A loop methionine stands out at this site on the TfoX N-terminal domain-containing protein from the Terrabacteria group: the starting nanobody meets it with framework, CDR2 and CDR3 together. All structures and binding changes here are computed predictions, not experimental observations.

Target sequence: MPVKPELREQVEAAIMSRGEVTPRNMMGTTAYMVRGRMFAFWVADGLVAKLSDRARQEFLDRKLGALFQGPQGRGFGEWTRLHLEKQDDLPAVLEGAKHAYEYVRGSAEGAPRSKAKRKGRRK

Starting nanobody: EVQLVESGGGLVQPGGSLRLSCTTSTSTGPILSTGWYRQAPGKQRELVASIFHGHFTFYADSMKGRFTISRDNARNTVFLEMNNLTTEDTAVYYCNALQAEEFDEFKFYWGQGTQVTVSS

In silico complex, binder last:
Amino acid sequence: MPVKPELREQVEAAIMSRGEVTPRNMMGTTAYMVRGRMFAFWVADGLVAKLSDRARQEFLDRKLGALFQGPQGRGFGEWTRLHLEKQDDLPAVLEGAKHAYEYVRGSAEGAPRSKAKRKGRRK
Amino acid sequence: EVQLVESGGGLVQPGGSLRLSCTTSTSTGPILSTGWYRQAPGKQRELVASIFHGHFTFYADSMKGRFTISRDNARNTVFLEMNNLTTEDTAVYYCNALQAEEFDEFKFYWGQGTQVTVSS
Repeated sequence: MPVKPELREQVEAAIMSRGEVTPRNMMGTTAYMVRGRMFAFWVADGLVAKLSDRARQEFLDRKLGALFQGPQGRGFGEWTRLHLEKQDDLPAVLEGAKHAYEYVRGSAEGAPRSKAKRKGRRK
Repeated sequence: EVQLVESGGGLVQPGGSLRLSCTTSTSTGPILSTGWYRQAPGKQRELVASIFHGHFTFYADSMKGRFTISRDNARNTVFLEMNNLTTEDTAVYYCNALQAEEFDEFKFYWGQGTQVTVSS
């Protein structure tokens, strides 16, 4: 059940209204980047979004999405597929896209890992 | 590194069918998605179909209804079933894969290509 154009347009408008978002073509679909990192992309029946562990579990518990399966049926870490079939799905998908944007954008801030090297030291 | 090997190309008459295979051979990280592209002489490479893990697919409009992409997880192989072929489908067909090992950087890998020729 492919995402209806009018629903996709509403989600994309919200995504693109945030700062620093760059869309990229990924094998016939659109992926959205912030600060050089992907936070969401379209599949046929929804939006796949990179969610923190807490947000991902909340969406799964409420049946608002499913793990994005990797090879042999394993999930791809923080990637969650958010179903988008009908108008009633929009609030959850918009919330998930917002979380993904903020989560990935926040992770991209600060000093580079190699420059900092602070993980291996306490202060 | 990811290596992709296409097979199944060949010569077929108009109206015929072929099944292309793309097998991934690698010890590096997981593959996010696999796509089939084609390039006819003098034309730009164009997407034919792609499949993302979780069994979702995309098709170029001109191929819908004639081509089917599918995946065999056990063999790390993606197939392209091509039916009702015409001379317009003559091209080198390439598979490619997106590796998402470090979520924030795309790693695109391309196969060597397999020739499909549709002629009487």

Numbering runs sequentially along each chain. Every swap is in the binder, and each mutant is built from and compared with the reference, the best design so far.

It seems that glycine in place of Asp104 and tyrosine in place of Glu105, when put into the starting design, are highly favorable to predicted binding. In CDR3, Asp104 gives up a salt bridge with the target's Arg37, and the glycine makes a backbone-to-backbone hydrogen bond with neighboring Met38. Tyr105 lies against Arg37, whereas the glutamate had no lasting partner. Glycine's flexibility may let the backbones meet while the ring covers the arginine, though neither swap is tested alone. Both carry forward.

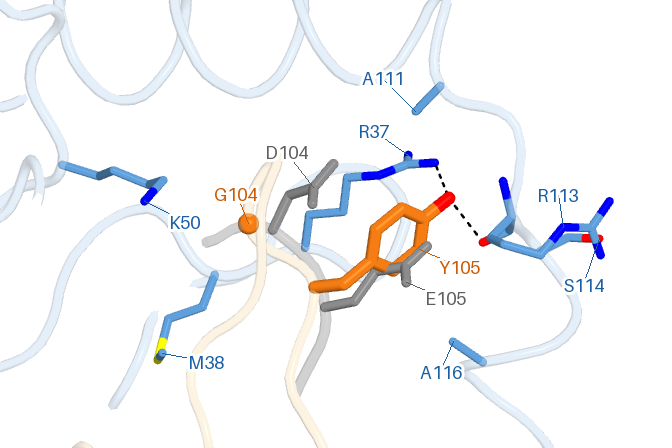
Glycine in place of Asp104 and tyrosine in place of Glu105, with old side chains gray, new ones orange, and target residues, including Arg37 and Met38, blue. Dashes in these pictures mark polar contacts in a single prediction; the description keeps to bonds found in a majority of the models.

Aspartate in place of Glu102 is a predicted loss for binding. This CDR3 swap shortens the side chain and keeps its charge. Neither version holds a contact with the target, so the contacts offer no explanation. The reference stands.

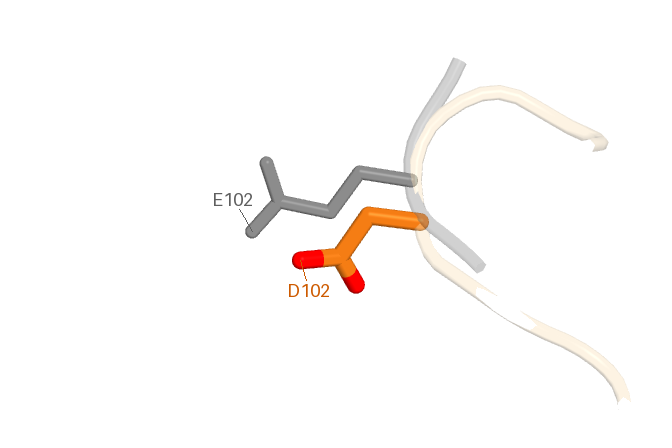
Aspartate in place of Glu102, with no target residue near enough to draw.

Arginine in place of His53, with leucine in place of Phe56, may render the binder far less potent than the reference in modelled binding. In CDR2, His53 rests against the target's Phe68, Gln69 and Phe76, and Phe56 against its Val43, Asp45, Phe68 and Arg81. The mutant cannot be placed reliably. Flat rings may suit this partly aromatic surface better than flexible or branched chains. Both swaps are dropped.

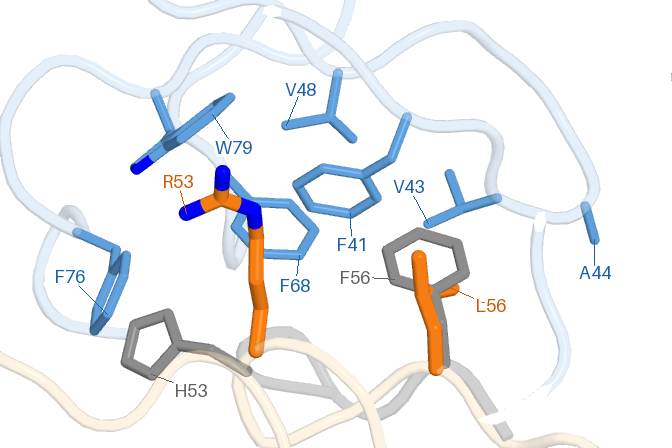
Arginine in place of His53 and leucine in place of Phe56, overlaid on the reference pose near target Val43, Phe68 and Phe76.

The computed affinity of the mutant with valine in place of Phe106 and methionine in place of Phe108 comes out about even with the reference. Position 106 keeps the target's Met26 and Met38 but loses Met33, while position 108 keeps Met27 but loses Met26. The binder's Phe58 also picks up target Val43. These pliable methionines apparently accept other hydrophobic partners from CDR3. The reference is unchanged.

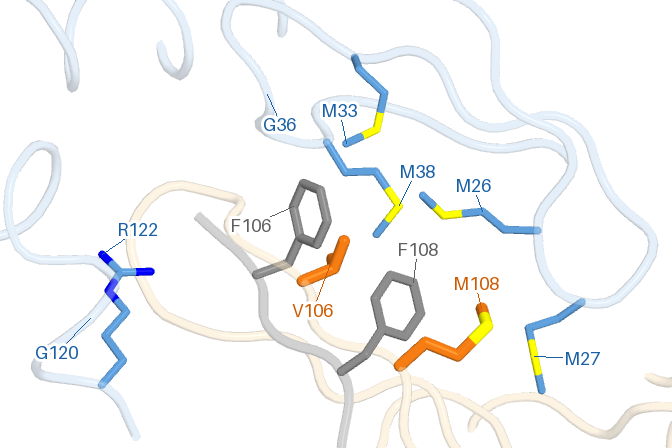
Valine in place of Phe106 and methionine in place of Phe108, beside target Met26, Met27, Met33 and Met38.

Predicted binding strength with isoleucine in place of Phe52 and glycine in place of Tyr105 seems much lower than for the reference. The swaps remove one ring from the target's Met27, Thr29 and Phe41 and another from its Arg37, and no dependable arrangement emerges. Lost packing at either patch could be responsible, and neither swap is kept.

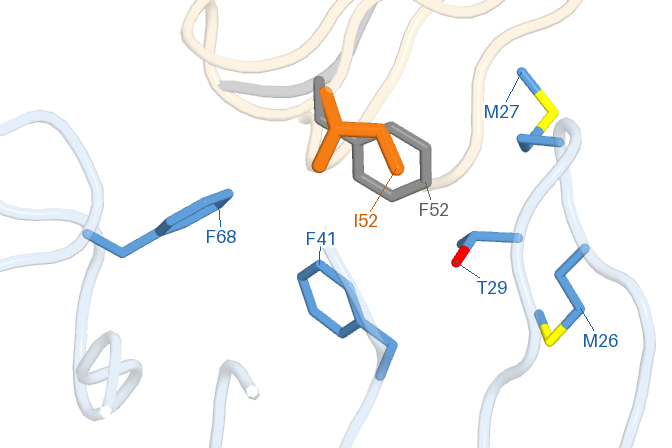
Isoleucine in place of Phe52, overlaid on the reference pose near target Met27, Thr29 and Phe41.

It seems that threonine in place of Leu98 and histidine in place of Lys107 are together very unfavorable to modelled binding. Leu98 in CDR3 touches the target's Met26 and Met27, while Lys107 has no regular partner. The mutant's position is uncertain, but a smaller, more polar threonine plausibly covers the methionines less well. The pair is set aside.

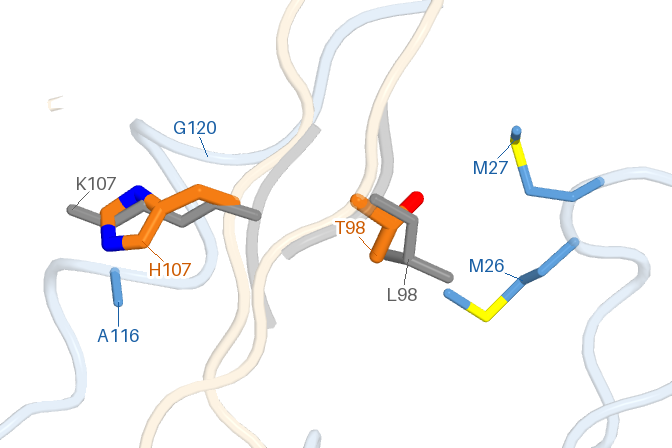
Threonine in place of Leu98 and histidine in place of Lys107, overlaid on the reference pose near target Met26, Met27 and Ala116.

Isoleucine in place of Phe52, now with asparagine in place of His53, is a large loss for predicted binding. The reference uses these adjacent CDR2 rings to span the target from Met27 and Phe41 to Phe68 and Phe76, and the mutant has no trustworthy fit. Both mutants carrying Ile52 fare badly, which casts suspicion on it without isolating it. The reference stays.

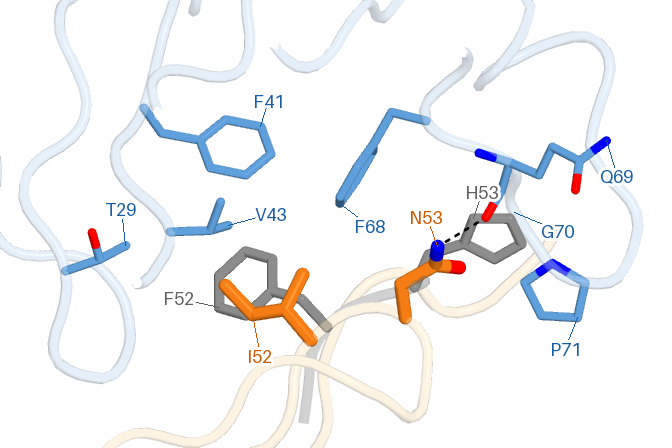
Isoleucine in place of Phe52 and asparagine in place of His53, near target Thr29, Phe41, Phe68 and Gln69.

Aspartate in place of Gly54 is expected to make the binder more potent than the reference at binding the target. The CDR2 glycine only grazes the target's Gln69, whereas aspartate leans on Phe68 and forms a salt bridge with Arg81. The new charge pairing probably helps outweigh a contact lost between the binder's Leu98 and target Met27. This mutant becomes the reference.

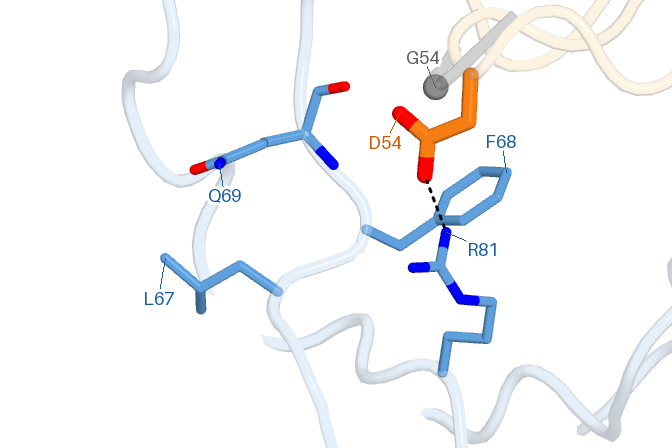
Aspartate in place of Gly54, beside target Phe68, Gln69 and Arg81.

With methionine in place of Leu32 and asparagine in place of Phe106, computed affinity comes out far behind the reference. Position 32 in CDR1 trades the target's Phe68 for Met38, Phe41, Phe76 and Trp79. Asn106 keeps Met38 but loses Met26 and Met33. The binder's His53 also lets go of target Phe68 and Gln69, as Asp54 takes up the latter. Since valine was tolerated at 106, a polar amide among methionines may be the trouble, although Met32 could also disturb the fit. Neither is retained.

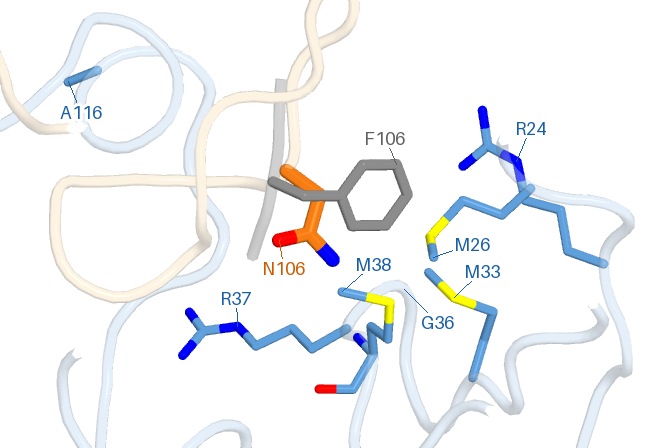
Asparagine in place of Phe106, near target Met26, Met33 and Met38.

Modelled binding strength with asparagine in place of Ser50 seems far below that of the reference. This CDR2 serine sits against the target's Met27 and hydrogen-bonds to its backbone. The mutant yields no reliable complex. Asparagine can also donate a hydrogen bond, so its extra bulk or different reach is the likely problem. Serine stays.

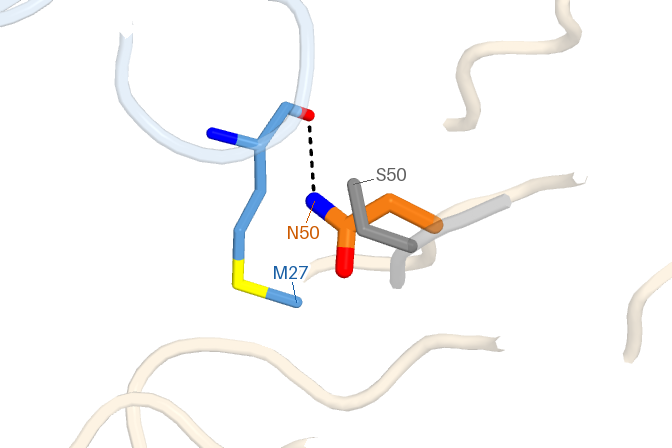
Asparagine in place of Ser50, beside target Met27.

It seems that aspartate in place of Glu102, when put into the reference that now carries Asp54, is strongly unfavorable to predicted binding. Again neither side chain engages the target consistently, leaving the penalty unexplained. Glutamate remains.

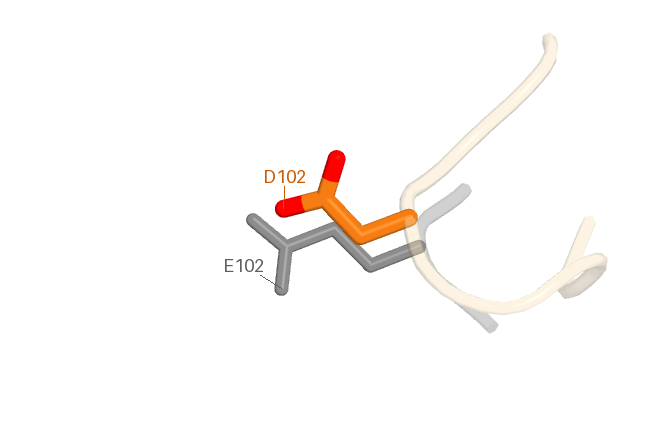
Aspartate in place of Glu102, with no target residue within drawing distance.

Lysine in place of Phe58, together with serine in place of Phe103, is a heavy loss for predicted binding. Phe58 in CDR2 covers the target's Gly28 and Thr29, and Phe103 in CDR3 meets its Ser107 and Ala111. The mutant finds no convincing placement, perhaps because charged or small polar side chains cannot cover these small residues as a broad ring does. Both phenylalanines stay.

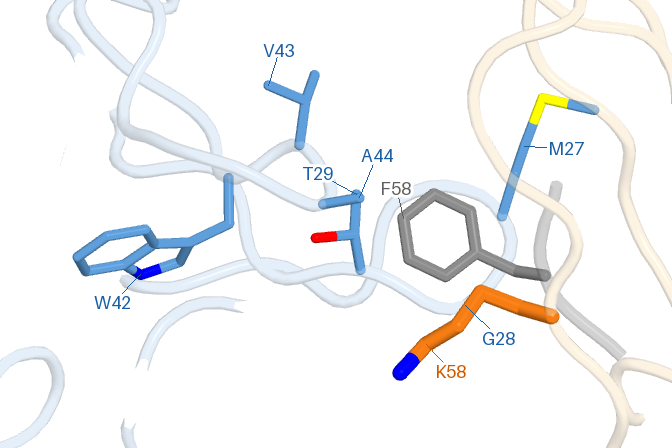
Lysine in place of Phe58, near target Gly28, Thr29 and Val43.

Aspartate in place of Glu102, combined with tyrosine in place of Lys107, may leave the binder less potent than the reference in computed binding. Asp102 brushes the target's Lys50 and Tyr107 reaches its Arg118, where neither original had a stable contact. The binder's Leu98 regains target Met27, while His53 loses its hydrogen bond to target Gln69. The drop is milder than with Asp102 alone, so tyrosine may partly compensate, but the reference holds.

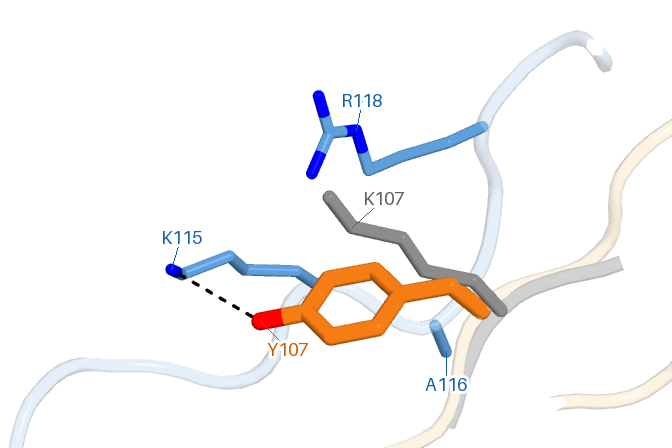
Tyrosine in place of Lys107, beside target Lys115, Ala116 and Arg118.

With methionine in place of Thr34 and serine in place of Phe103, predicted affinity comes out far behind the reference. Position 34 in CDR1 only skims the target's Met27 either way. Position 103 exchanges packing against target Ser107 and Ala111 for a backbone hydrogen bond with Arg37. The binder's Glu102 gains a backbone hydrogen bond to target Lys50, and its Tyr105 loses packing against target Arg113. The missing ring is the likelier cause, though it is not isolated. Both swaps are discarded.

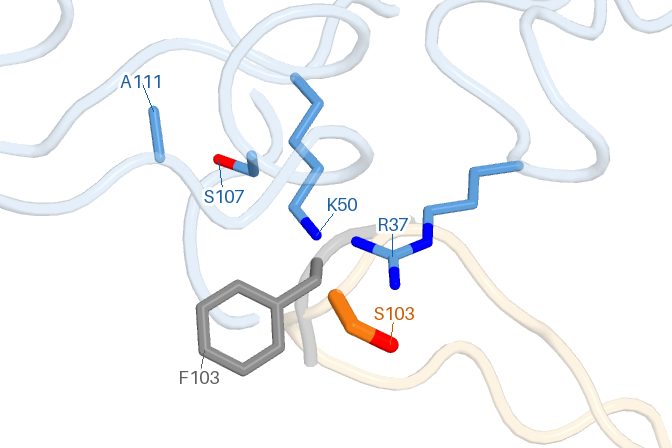
Serine in place of Phe103, near target Arg37, Lys50, Ser107 and Ala111.

Modelled binding strength with phenylalanine in place of Ile31 and valine in place of His53 seems much lower than for the reference. Ile31 in CDR1 has no persistent partner, but His53 lies along the target's Phe68, Gln69 and Gly70 and hydrogen-bonds to their backbone. The mutant's placement is unresolved. A valine side chain cannot make those bonds, which may account for the drop, though Phe31 could contribute. Neither is kept.

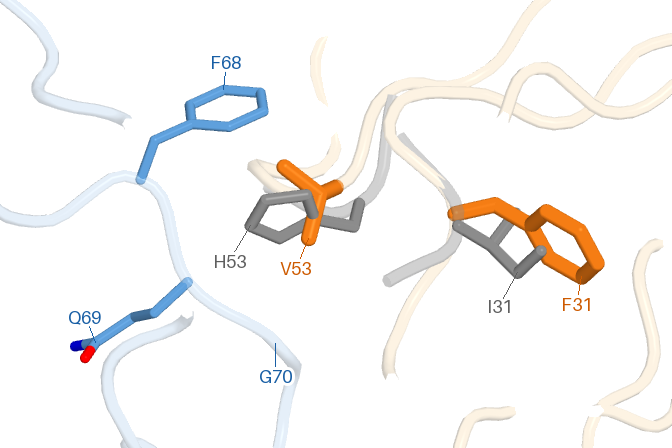
Phenylalanine in place of Ile31 and valine in place of His53, overlaid on the reference pose near target Phe68, Gln69 and Gly70.

The best design overall has aspartate in place of Gly54, glycine in place of Asp104 and tyrosine in place of Glu105. It is predicted to bind far better than the start, with moderate confidence in the interface.

Final nanobody: EVQLVESGGGLVQPGGSLRLSCTTSTSTGPILSTGWYRQAPGKQRELVASIFHDHFTFYADSMKGRFTISRDNARNTVFLEMNNLTTEDTAVYYCNALQAEEFGYFKFYWGQGTQVTVSS

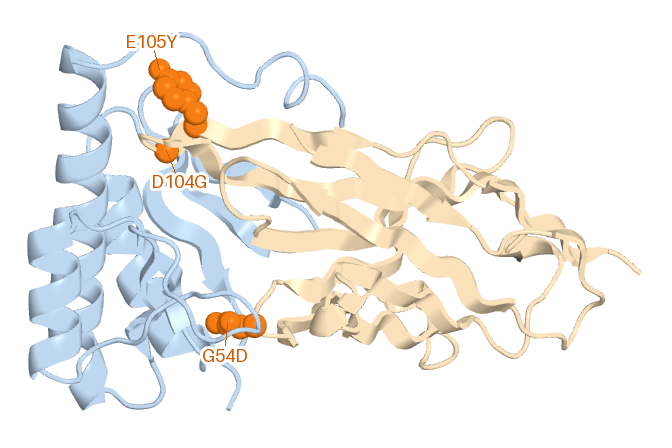
The whole final complex, with the target pale blue, the binder pale orange and the side chains that differ from the start as orange spheres.

The predictions favor a binder that covers the target's methionines with hydrophobic side chains at 98, 106 and 108, with some latitude at the last two, and keeps a small serine at 50 against target Met27. They favor rings at binder positions 52, 56, 58 and 103 and a hydrogen-bonding histidine at 53, although that evidence comes from paired swaps. They also favor aspartate at 54 facing target Arg81, and glycine at 104 with tyrosine at 105 along target Met38 and Arg37. They argue against polar replacements among the methionines, asparagine at 50, and shortening the binder's Glu102 to aspartate, even though it has no lasting target contact.